# Nineteen substitution rounds on a nanobody against a Bifidobacterium DUF6725 protein

A methionine on one strand of the target sat in the middle of this site, with a tryptophan and a leucine from the nanobody leaning on its side chain and a glutamate pairing with its backbone. The target was a DUF6725 family protein from Bifidobacterium, possibly just one domain of it. All structures here were modeled, so every effect on binding is a prediction and none was measured.

Target sequence: MPIPREIPTGARIVARVCEGVDPSDHRMKFRDYVGHVRSWDGHTLEMTRDATANGSRPEQRVTIDVDSIVTIKPVPERPSSRP

Starting nanobody: QVQLVESGGGLVQAGGSLRLSCAVSGRTFRDYAMGWFRQAPGKEREFVAGIWRSNKYPYVADSAKGRFTISRDNAKNSVYLQMDSLKPEDTALYYCAAVPILLIESLSAEDEYQYWGQGTQVTVSS

In silico complex, binder last:
Amino acid sequence: MPIPREIPTGARIVARVCEGVDPSDHRMKFRDYVGHVRSWDGHTLEMTRDATANGSRPEQRVTIDVDSIVTIKPVPERPSSRP
Amino acid sequence: QVQLVESGGGLVQAGGSLRLSCAVSGRTFRDYAMGWFRQAPGKEREFVAGIWRSNKYPYVADSAKGRFTISRDNAKNSVYLQMDSLKPEDTALYYCAAVPILLIESLSAEDEYQYWGQGTQVTVSS
Repeated sequence: MPIPREIPTGARIVARVCEGVDPSDHRMKFRDYVGHVRSWDGHTLEMTRDATANGSRPEQRVTIDVDSIVTIKPVPERPSSRP
Repeated sequence: QVQLVESGGGLVQAGGSLRLSCAVSGRTFRDYAMGWFRQAPGKEREFVAGIWRSNKYPYVADSAKGRFTISRDNAKNSVYLQMDSLKPEDTALYYCAAVPILLIESLSAEDEYQYWGQGTQVTVSS
């Protein structure tokens, strides 16, 4: 299923999002959003986008309309040290 | 398997308007990008307009820009082509086409579309 009907809060996902048509080469533009789901109601995805690994961008809360989404897939959690 | 049925073609005077419709079978319509193509006698089929799974991302060929508008109604499984300011050179057989959004890279690339209707004739008289 390219877009699941239900996604658990807190799940780590990648959402591939269409951002329009590039006027220079007429190809579809896509961007991948990796992070953790805050909510999913079938129409609006709210997620916390992961910070970049090098720290150039912090975590970001993003809101994505389902009409822009190509796919949502689960991804593994990053390796981490835990107590 | 998707079936497409175009309607709304006909004879119209230059400067007039027509609205083409394409009814799409199936419950997964919103998972398809849609396009309109046309073929005039003696010419190759050419892209007219395309649209993503929603009305956010229409794309219209330069020859039709400002005159034609593509839209879709996902609740009715239909895509539309509003054609205004029609010219005799718009005379053609108009086809509706569909492709899964997972597979599309270019809305204008004819060879990416997997399903095609039979076409509806538009004839514009001077």

Numbering runs sequentially along each chain and follows no antibody scheme. The methionine was target M28, which lay near C18, F30 and V70. The binder's CDR2 spanned the target's C18 to G20 strand and the short helix carrying D67 and S68, while CDR3 ran alongside target H26 to M28. In each round, a script made substitutions in the baseline, meaning the best design up to that point.

## 1. Y57R

If tested, Y57R would be expected to come out behind the baseline, so it was dropped. Binder Y57, in CDR2, had lain across target C18, E19 and G20 while hydrogen bonding to the C18 backbone and to S68.

Arginine kept both hydrogen bonds but lost the packing, and the bonds from binder W52 to the target D67 backbone and from binder K56 to S68 also went. Glycine leaves a strand's surface exposed, which suits a flat ring, and a flexible arginine probably covered it poorly.

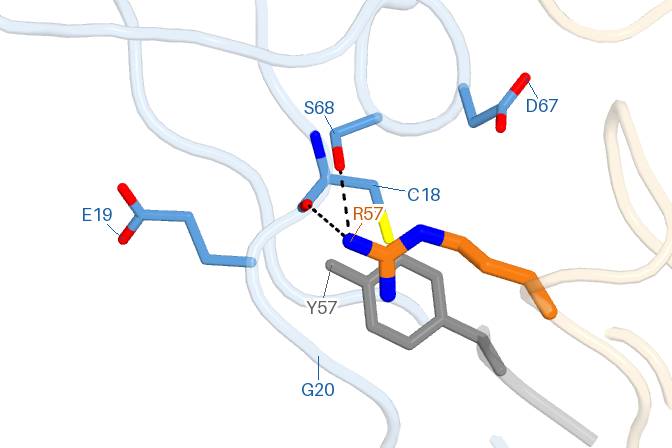
Y57R near target C18, E19, G20, D67 and S68, with the old side chain in gray, the new one in orange and target residues in blue. Throughout, dashed lines are the polar contacts of just the one model drawn; the text goes by what most predictions agree on, which may be fewer bonds.

## 2. R30K

With R30K, the binder was predicted to hold the target about as tightly as before, and the baseline stayed. Binder R30, in CDR1, had only grazed target V66 and D67, and lysine made no lasting contact. Trading one positive side chain for another at the rim apparently mattered little.

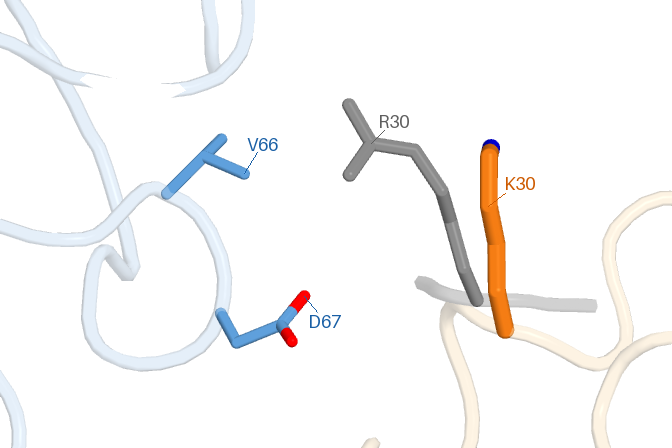
R30K beside target V66 and D67.

## 3. Y59M

Swapping in Y59M gave a stronger predicted binder, which became the baseline. Binder Y59, in CDR2, had rested against target H26 and hydrogen bonded to it. Methionine gave up that bond, stayed against H26 and also reached V21 and P23.

A flexible, nonpolar chain plausibly fitted this valine and proline patch better than a rigid phenol. Nearby, binder F47 in the framework met H26, I104 met M28 and S106 bonded to the target D25 backbone, although binder R53 slipped off D67.

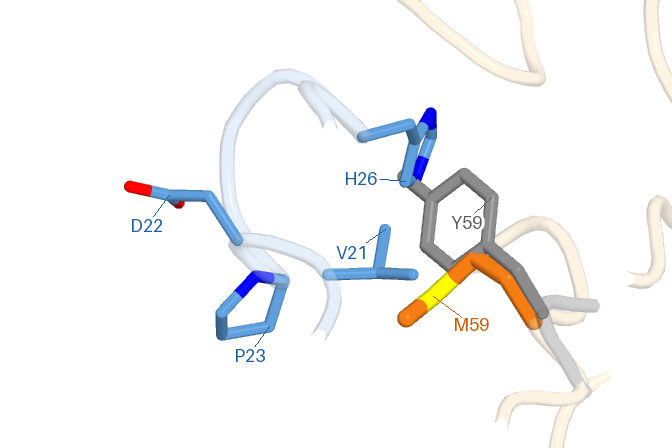
Y59M with target V21, D22, P23 and H26.

## 4. Y57D

Computationally, the binder carrying Y57D bound far less favorably than the baseline and was discarded. Binder Y57 by now covered target C18 through V21 and still made its hydrogen bonds to C18 and S68.

The aspartate variant could not be placed reliably on the target, so there were no new contacts to read. Aspartate is too short to replace the ring, and its charge may have been unwelcome near target E19.

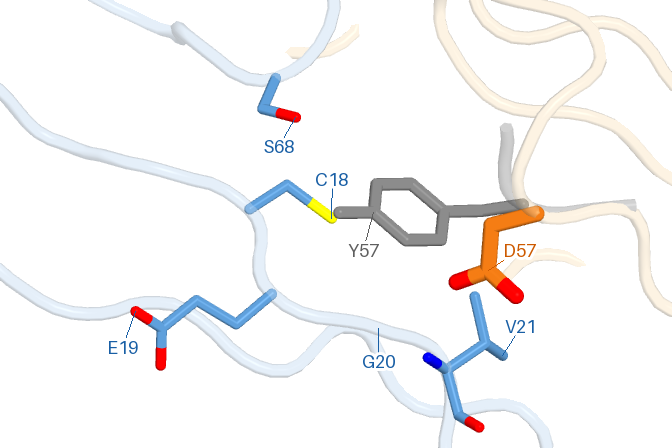
Y57D, with the variant laid onto the earlier design's pose, near target C18, E19, G20, V21 and S68.

## 5. I104T

In a test, I104T should come out level with the baseline, according to the prediction, and it was not kept. Binder I104, in CDR3, had touched target M28, and threonine did too. Binder R53 and S54 picked up target D67, and L102 picked up P2, with no net benefit. Both side chains branch at the beta carbon, so a compact shape may have been enough here.

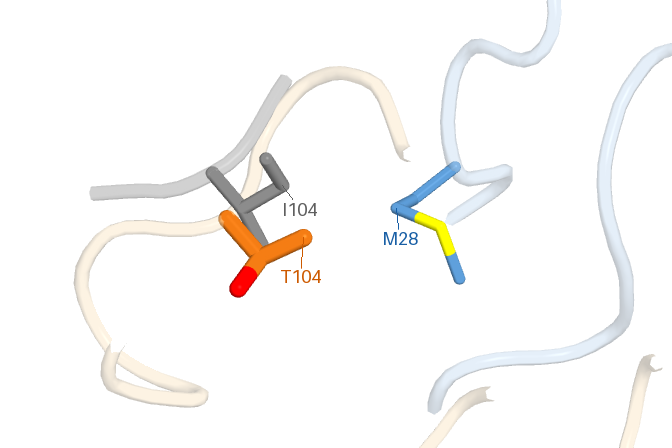
I104T next to target M28.

## 6. R30N/I104F

With R30N/I104F, the binder appeared to bind less tightly in the models, and the pair was set aside. Binder R30 had merely brushed target V66, and asparagine found no stable partner. Phenylalanine at 104 stayed against target M28, as isoleucine had.

Binder Y57 gained contact with M28 and L102 with P2, so the contacts offered no clear reason for the decline. This round alone could not assign it to either substitution.

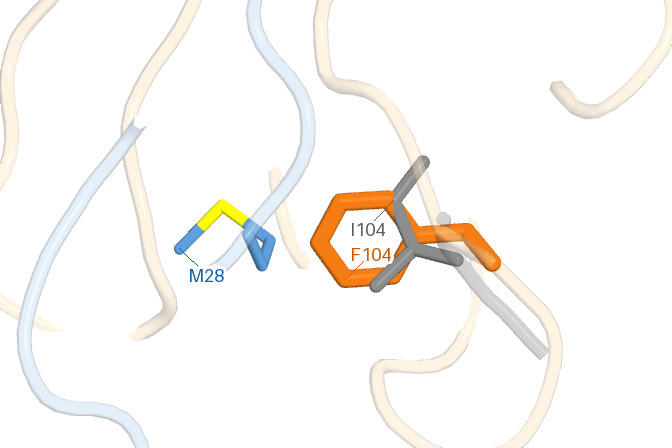
I104F, from the R30N/I104F pair, next to target M28.

## 7. I104F

Swapping in I104F alone left a weaker predicted binder, so isoleucine stayed. The ring again touched target M28. Binder Y57, L102 and E105 added contacts with target M28, P2 and R27 respectively, but binder S106 lost its hydrogen bond to the H26 backbone.

This suggested that I104F was enough to explain the previous round. Since threonine had been tolerated, the likely problem was bulk, with the ring nudging CDR3 out of its fit along the strand.

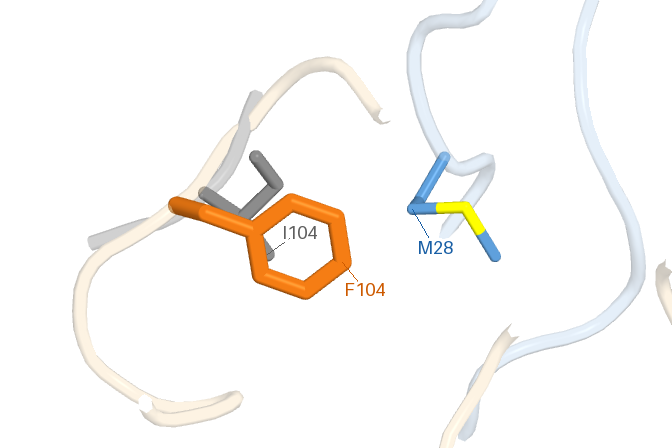
I104F as a single substitution, next to target M28.

## 8. W52V/E105Y

The computed binding of W52V/E105Y was much poorer than the baseline's, and neither substitution was retained. Binder W52, in CDR2, had nestled among target C18, M28, F30 and V70 and bonded to the D67 backbone. Valine reached only M28. In CDR3, tyrosine at 105 kept the backbone pairing with M28 and touched F30, but gave up glutamate's salt bridge to target R27.

Binder Y57 and S106 also lost their bonds to the target backbone. An underfilled hydrophobic patch was a plausible cause, though the two substitutions were not separated.

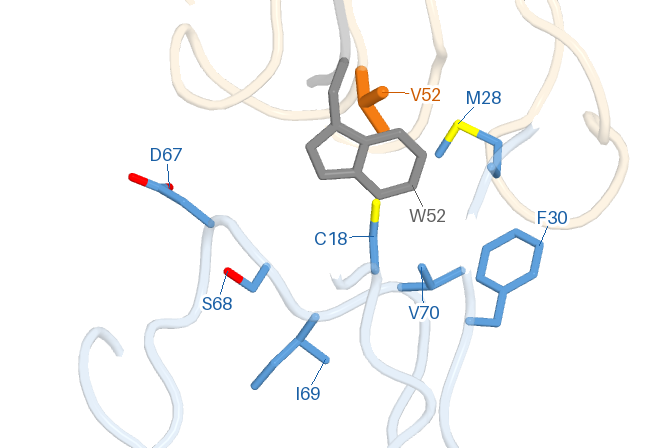
W52V, from the W52V/E105Y pair, with target C18, M28, F30, D67 and V70.

## 9. Y57H

Put to a test, Y57H would be expected to trail the baseline, and tyrosine was kept. Histidine still lay over target C18, E19 and G20, but it missed V21 and made neither of tyrosine's hydrogen bonds, to the C18 backbone and S68.

This complemented the first round, where arginine kept the bonds and lost the packing. Binder position 57 seemed to need both, and tyrosine supplies them with a broad ring tipped by a hydroxyl.

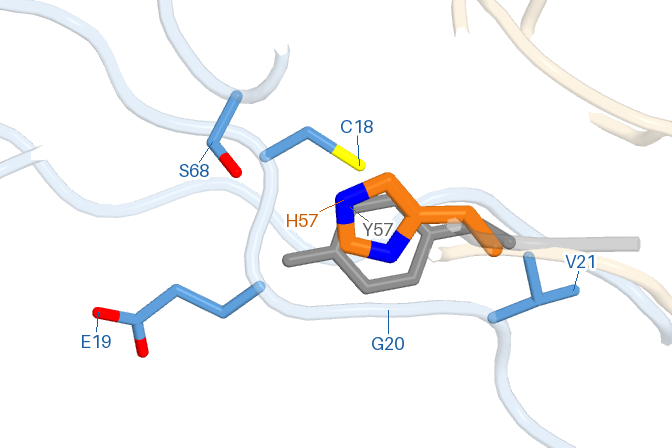
Y57H against target C18, E19, G20, V21 and S68.

## 10. W52F/L102T

With W52F/L102T, the binder was predicted to grip the target more tightly, and both substitutions entered the baseline. Phenylalanine at 52 kept target C18, M28 and V70 and added S68, while losing F30 and tryptophan's bond to the D67 backbone. In CDR3, binder L102 had only skimmed target P2, V70 and T71, whereas threonine settled against P2.

Binder R53 now touched D67 and bonded to the V70 backbone, and binder D31 met P2. A smaller aromatic ring may have let CDR2 seat better, but neither substitution could be credited on its own.

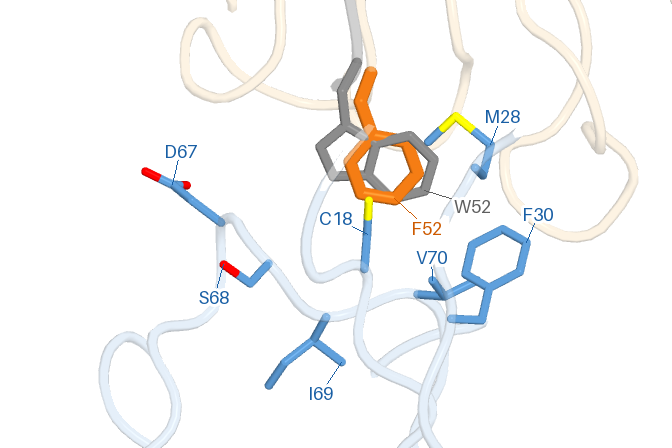
W52F, from the W52F/L102T pair, with target C18, M28, F30, D67, S68 and V70.

## 11. F52I

Swapping in F52I weakened the modeled binding, so phenylalanine remained. Isoleucine held on to target C18 and M28 but no longer reached S68 or V70. Binder Y57 and S106 lost their bonds to the backbones of target C18 and H26, just as they had in the valine-containing variant.

Hydrophobicity alone was apparently not enough at binder position 52. An aromatic ring probably spanned the patch and supported neighboring contacts in a way that short, branched chains could not.

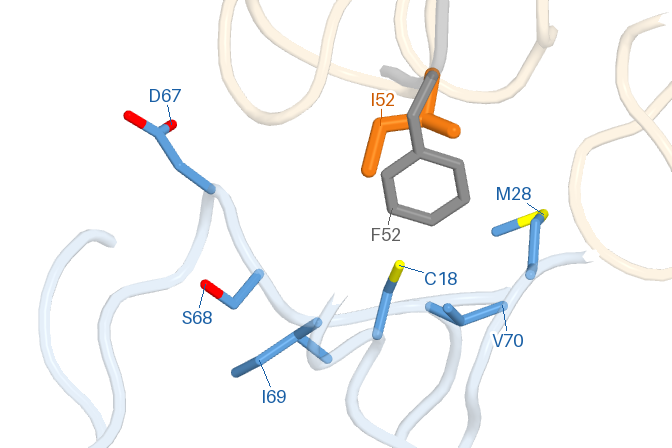
F52I among target C18, M28, S68 and V70.

## 12. L107I

Computationally, the binder carrying L107I bound comparably to the baseline, which was left unchanged. Binder L107, in CDR3, had contacted target V21 and M28 and paired with H26 backbone to backbone. Isoleucine kept that pairing and M28, trading V21 for H26.

Binder F52 and R53 lost their contacts with V70, and Y57 lost its bond to C18. The contacts did not explain why these losses cost so little.

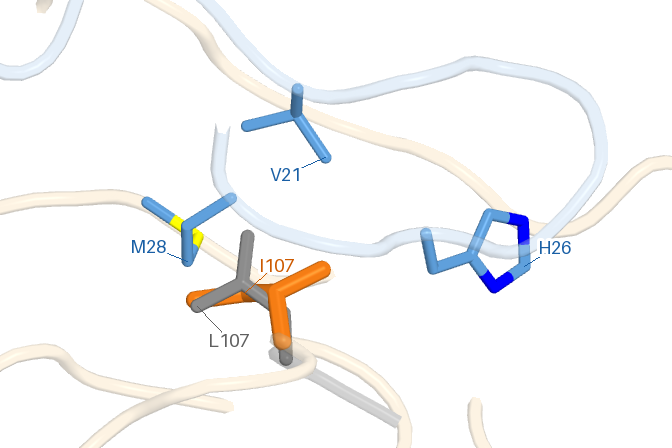
L107I with target V21, H26 and M28.

## 13. L107Y

If tested, L107Y would be expected to come out ahead, and it became the new baseline. Tyrosine had the same partners as leucine, touching target V21 and M28 and keeping the backbone bond with H26.

The visible changes were in CDR2, where binder R53 reached target I3, S54 bonded to D67 and K56 leaned on D67, while F52 lost V70. The larger ring may have filled the space between V21 and M28 more fully than either aliphatic chain, although unchanged partners made that only an inference.

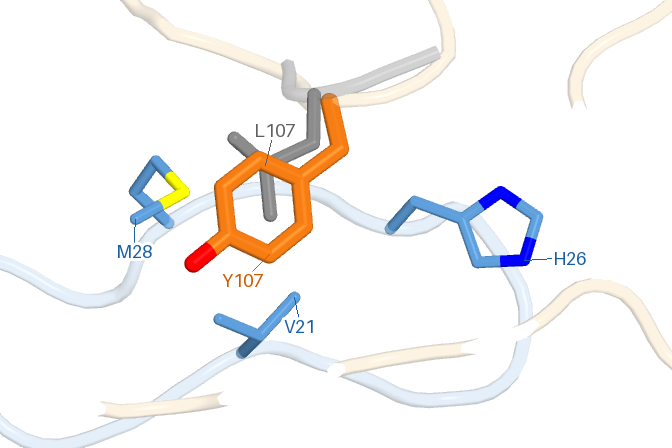
L107Y with target V21, H26 and M28.

## 14. D31N/Y57S

With D31N/Y57S, the binder appeared to hold on less tightly in the prediction, and the pair was rejected. At binder position 31, in CDR1, asparagine touched target P2 just as aspartate had. Serine at 57 kept none of tyrosine's contacts with C18 through V21 or S68, and binder K56 lost its bond to S68.

The earlier results at 57 made serine the likelier culprit, since its hydroxyl sits too close to the backbone to stand in for tyrosine's. D31N was not tried alone, however.

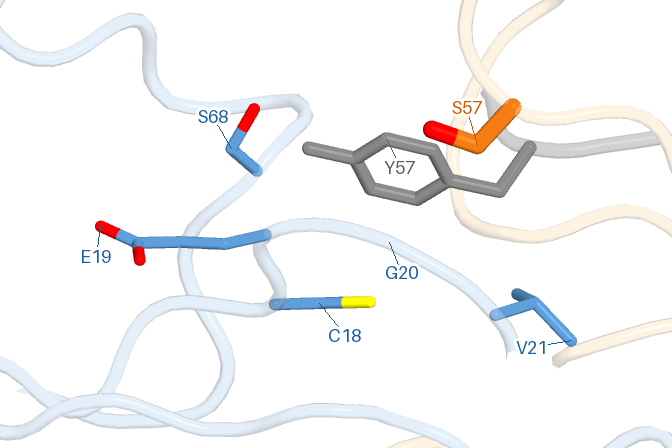
Y57S, from the D31N/Y57S pair, near target C18, E19, G20, V21 and S68.

## 15. M59Y/Y107L

Swapping in M59Y/Y107L produced a far weaker predicted binder, and the baseline stood. Both positions had returned to their starting residues. Binder Y59 regained its hydrogen bond to target H26 and touched V21, but lost P23. Binder L107 kept only M28, losing V21 and the backbone bond with H26.

The salt bridge from binder K56 to target D65 and the bond from S54 to D67 also disappeared. The result agreed with the separate gains from M59 and Y107, which both bordered V21 and may have supported each other.

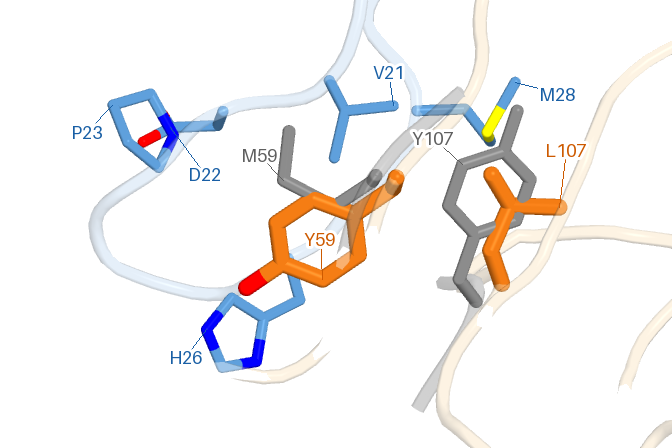
M59Y/Y107L with target V21, D22, P23, H26 and M28.

## 16. Y57P

In the calculations, the Y57P binder compared very unfavorably with the baseline and was dropped. Proline made no persistent contact where tyrosine had covered target C18 through V21 and bonded to C18 and S68. Binder K56 again lost its bond to S68, and F52 regaining V70 did not compensate.

Proline offers neither an aromatic face nor a hydrogen bond donor. Its constrained backbone may also have distorted CDR2.

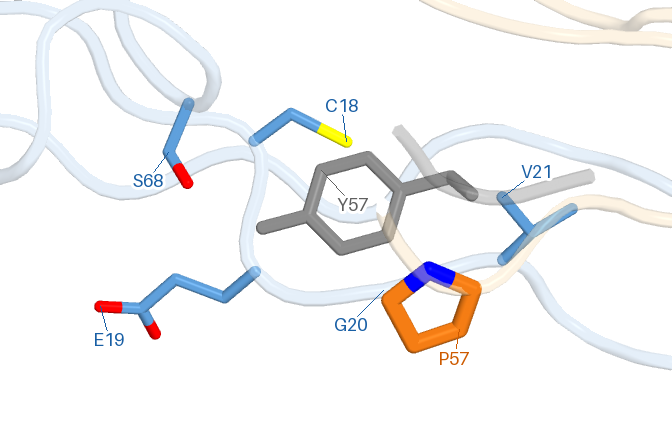
Y57P near target C18, E19, G20, V21 and S68.

## 17. S108T

A test of S108T would be expected to place it behind the baseline, so serine stayed. Binder S108, in CDR3, had both touched and hydrogen bonded to target H26. Threonine kept the touch without the bond. Binder F47 also came off H26, and S106 lost its bond to the D25 backbone.

Threonine adds only a methyl group, but in this snug spot that may have been enough to turn the hydroxyl away and disturb its neighbors.

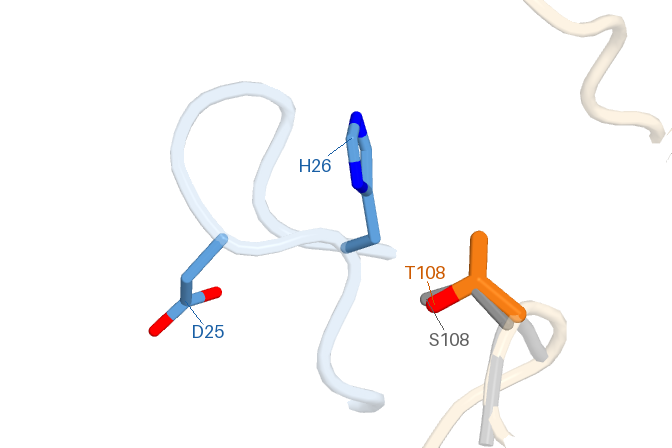
S108T beside target D25 and H26.

## 18. I101W

With I101W, the modeled binder held the target less tightly, and the substitution was not carried forward. Binder I101, in CDR3, had touched only target V70. Tryptophan added P2, I3 and a hydrogen bond to the I69 backbone.

Meanwhile, binder D31 lost P2, R53 lost I3 and F52 lost S68, although T102 gained P2. The big ring seemed to take over surface that its neighbors had already been using, so its extra contacts came at their expense.

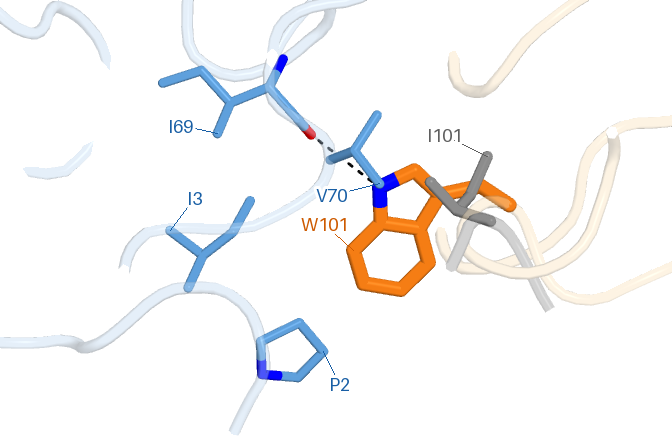
I101W with target P2, I3, I69 and V70.

## 19. E105G

Swapping in E105G left predicted binding about where it was, and the baseline kept its glutamate. Glycine lost the salt bridge from binder position 105 to target R27 but preserved the backbone pairing with M28.

The salt bridge therefore seemed to contribute little overall, as is common for charge pairs exposed to water. This also pointed toward valine at 52 as the larger problem in round 8, though tyrosine at 105 was never tried alone.

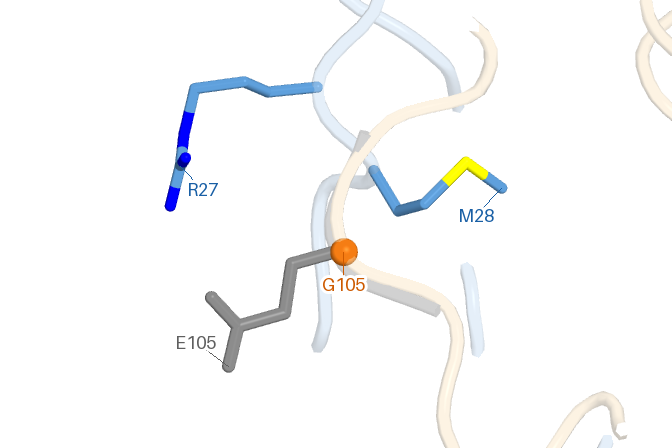
E105G beside target R27 and M28.

## The resulting design and what the target wants

The best design was the baseline from round 13, carrying W52F/Y59M/L102T/L107Y. It was predicted to bind far better than the starting nanobody, with a confidently modeled interface.

Final nanobody: QVQLVESGGGLVQAGGSLRLSCAVSGRTFRDYAMGWFRQAPGKEREFVAGIFRSNKYPMVADSAKGRFTISRDNAKNSVYLQMDSLKPEDTALYYCAAVPITLIESYSAEDEYQYWGQGTQVTVSS

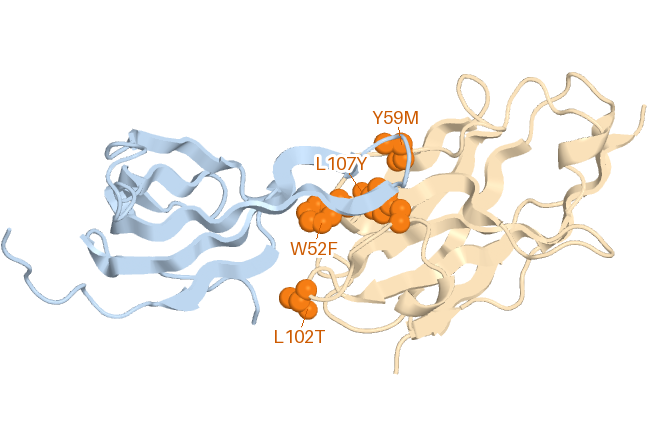
The final complex, with the target in pale blue, the binder in pale orange and the side chains that differ from the start as orange spheres.

The predictions favored aromatic and nonpolar side chains over target C18, V21 and M28. Binder position 57 wanted tyrosine, to cover the C18 to V21 strand while bonding to C18 and S68, and every variant that replaced it fared worse. Position 52 favored an aromatic ring against C18 and M28, with phenylalanine in the best design. Methionine at 59 suited target V21, P23 and H26, and tyrosine at 107 suited V21 and M28.

Around that core, the best model had binder R53, S54 and K56 engaging the target's D65 to V70 stretch, and CDR3 pairing with the backbone of H26 and M28. Serine was preferred at binder position 108, where it bonded to H26. The swap of arginine for lysine at 30 and the loss of the side chain at 105 made little difference.

The predictions argued against short, branched side chains at binder position 52, any of the tested replacements at 57, bulky rings at 101 or 104, and even an extra methyl at 108.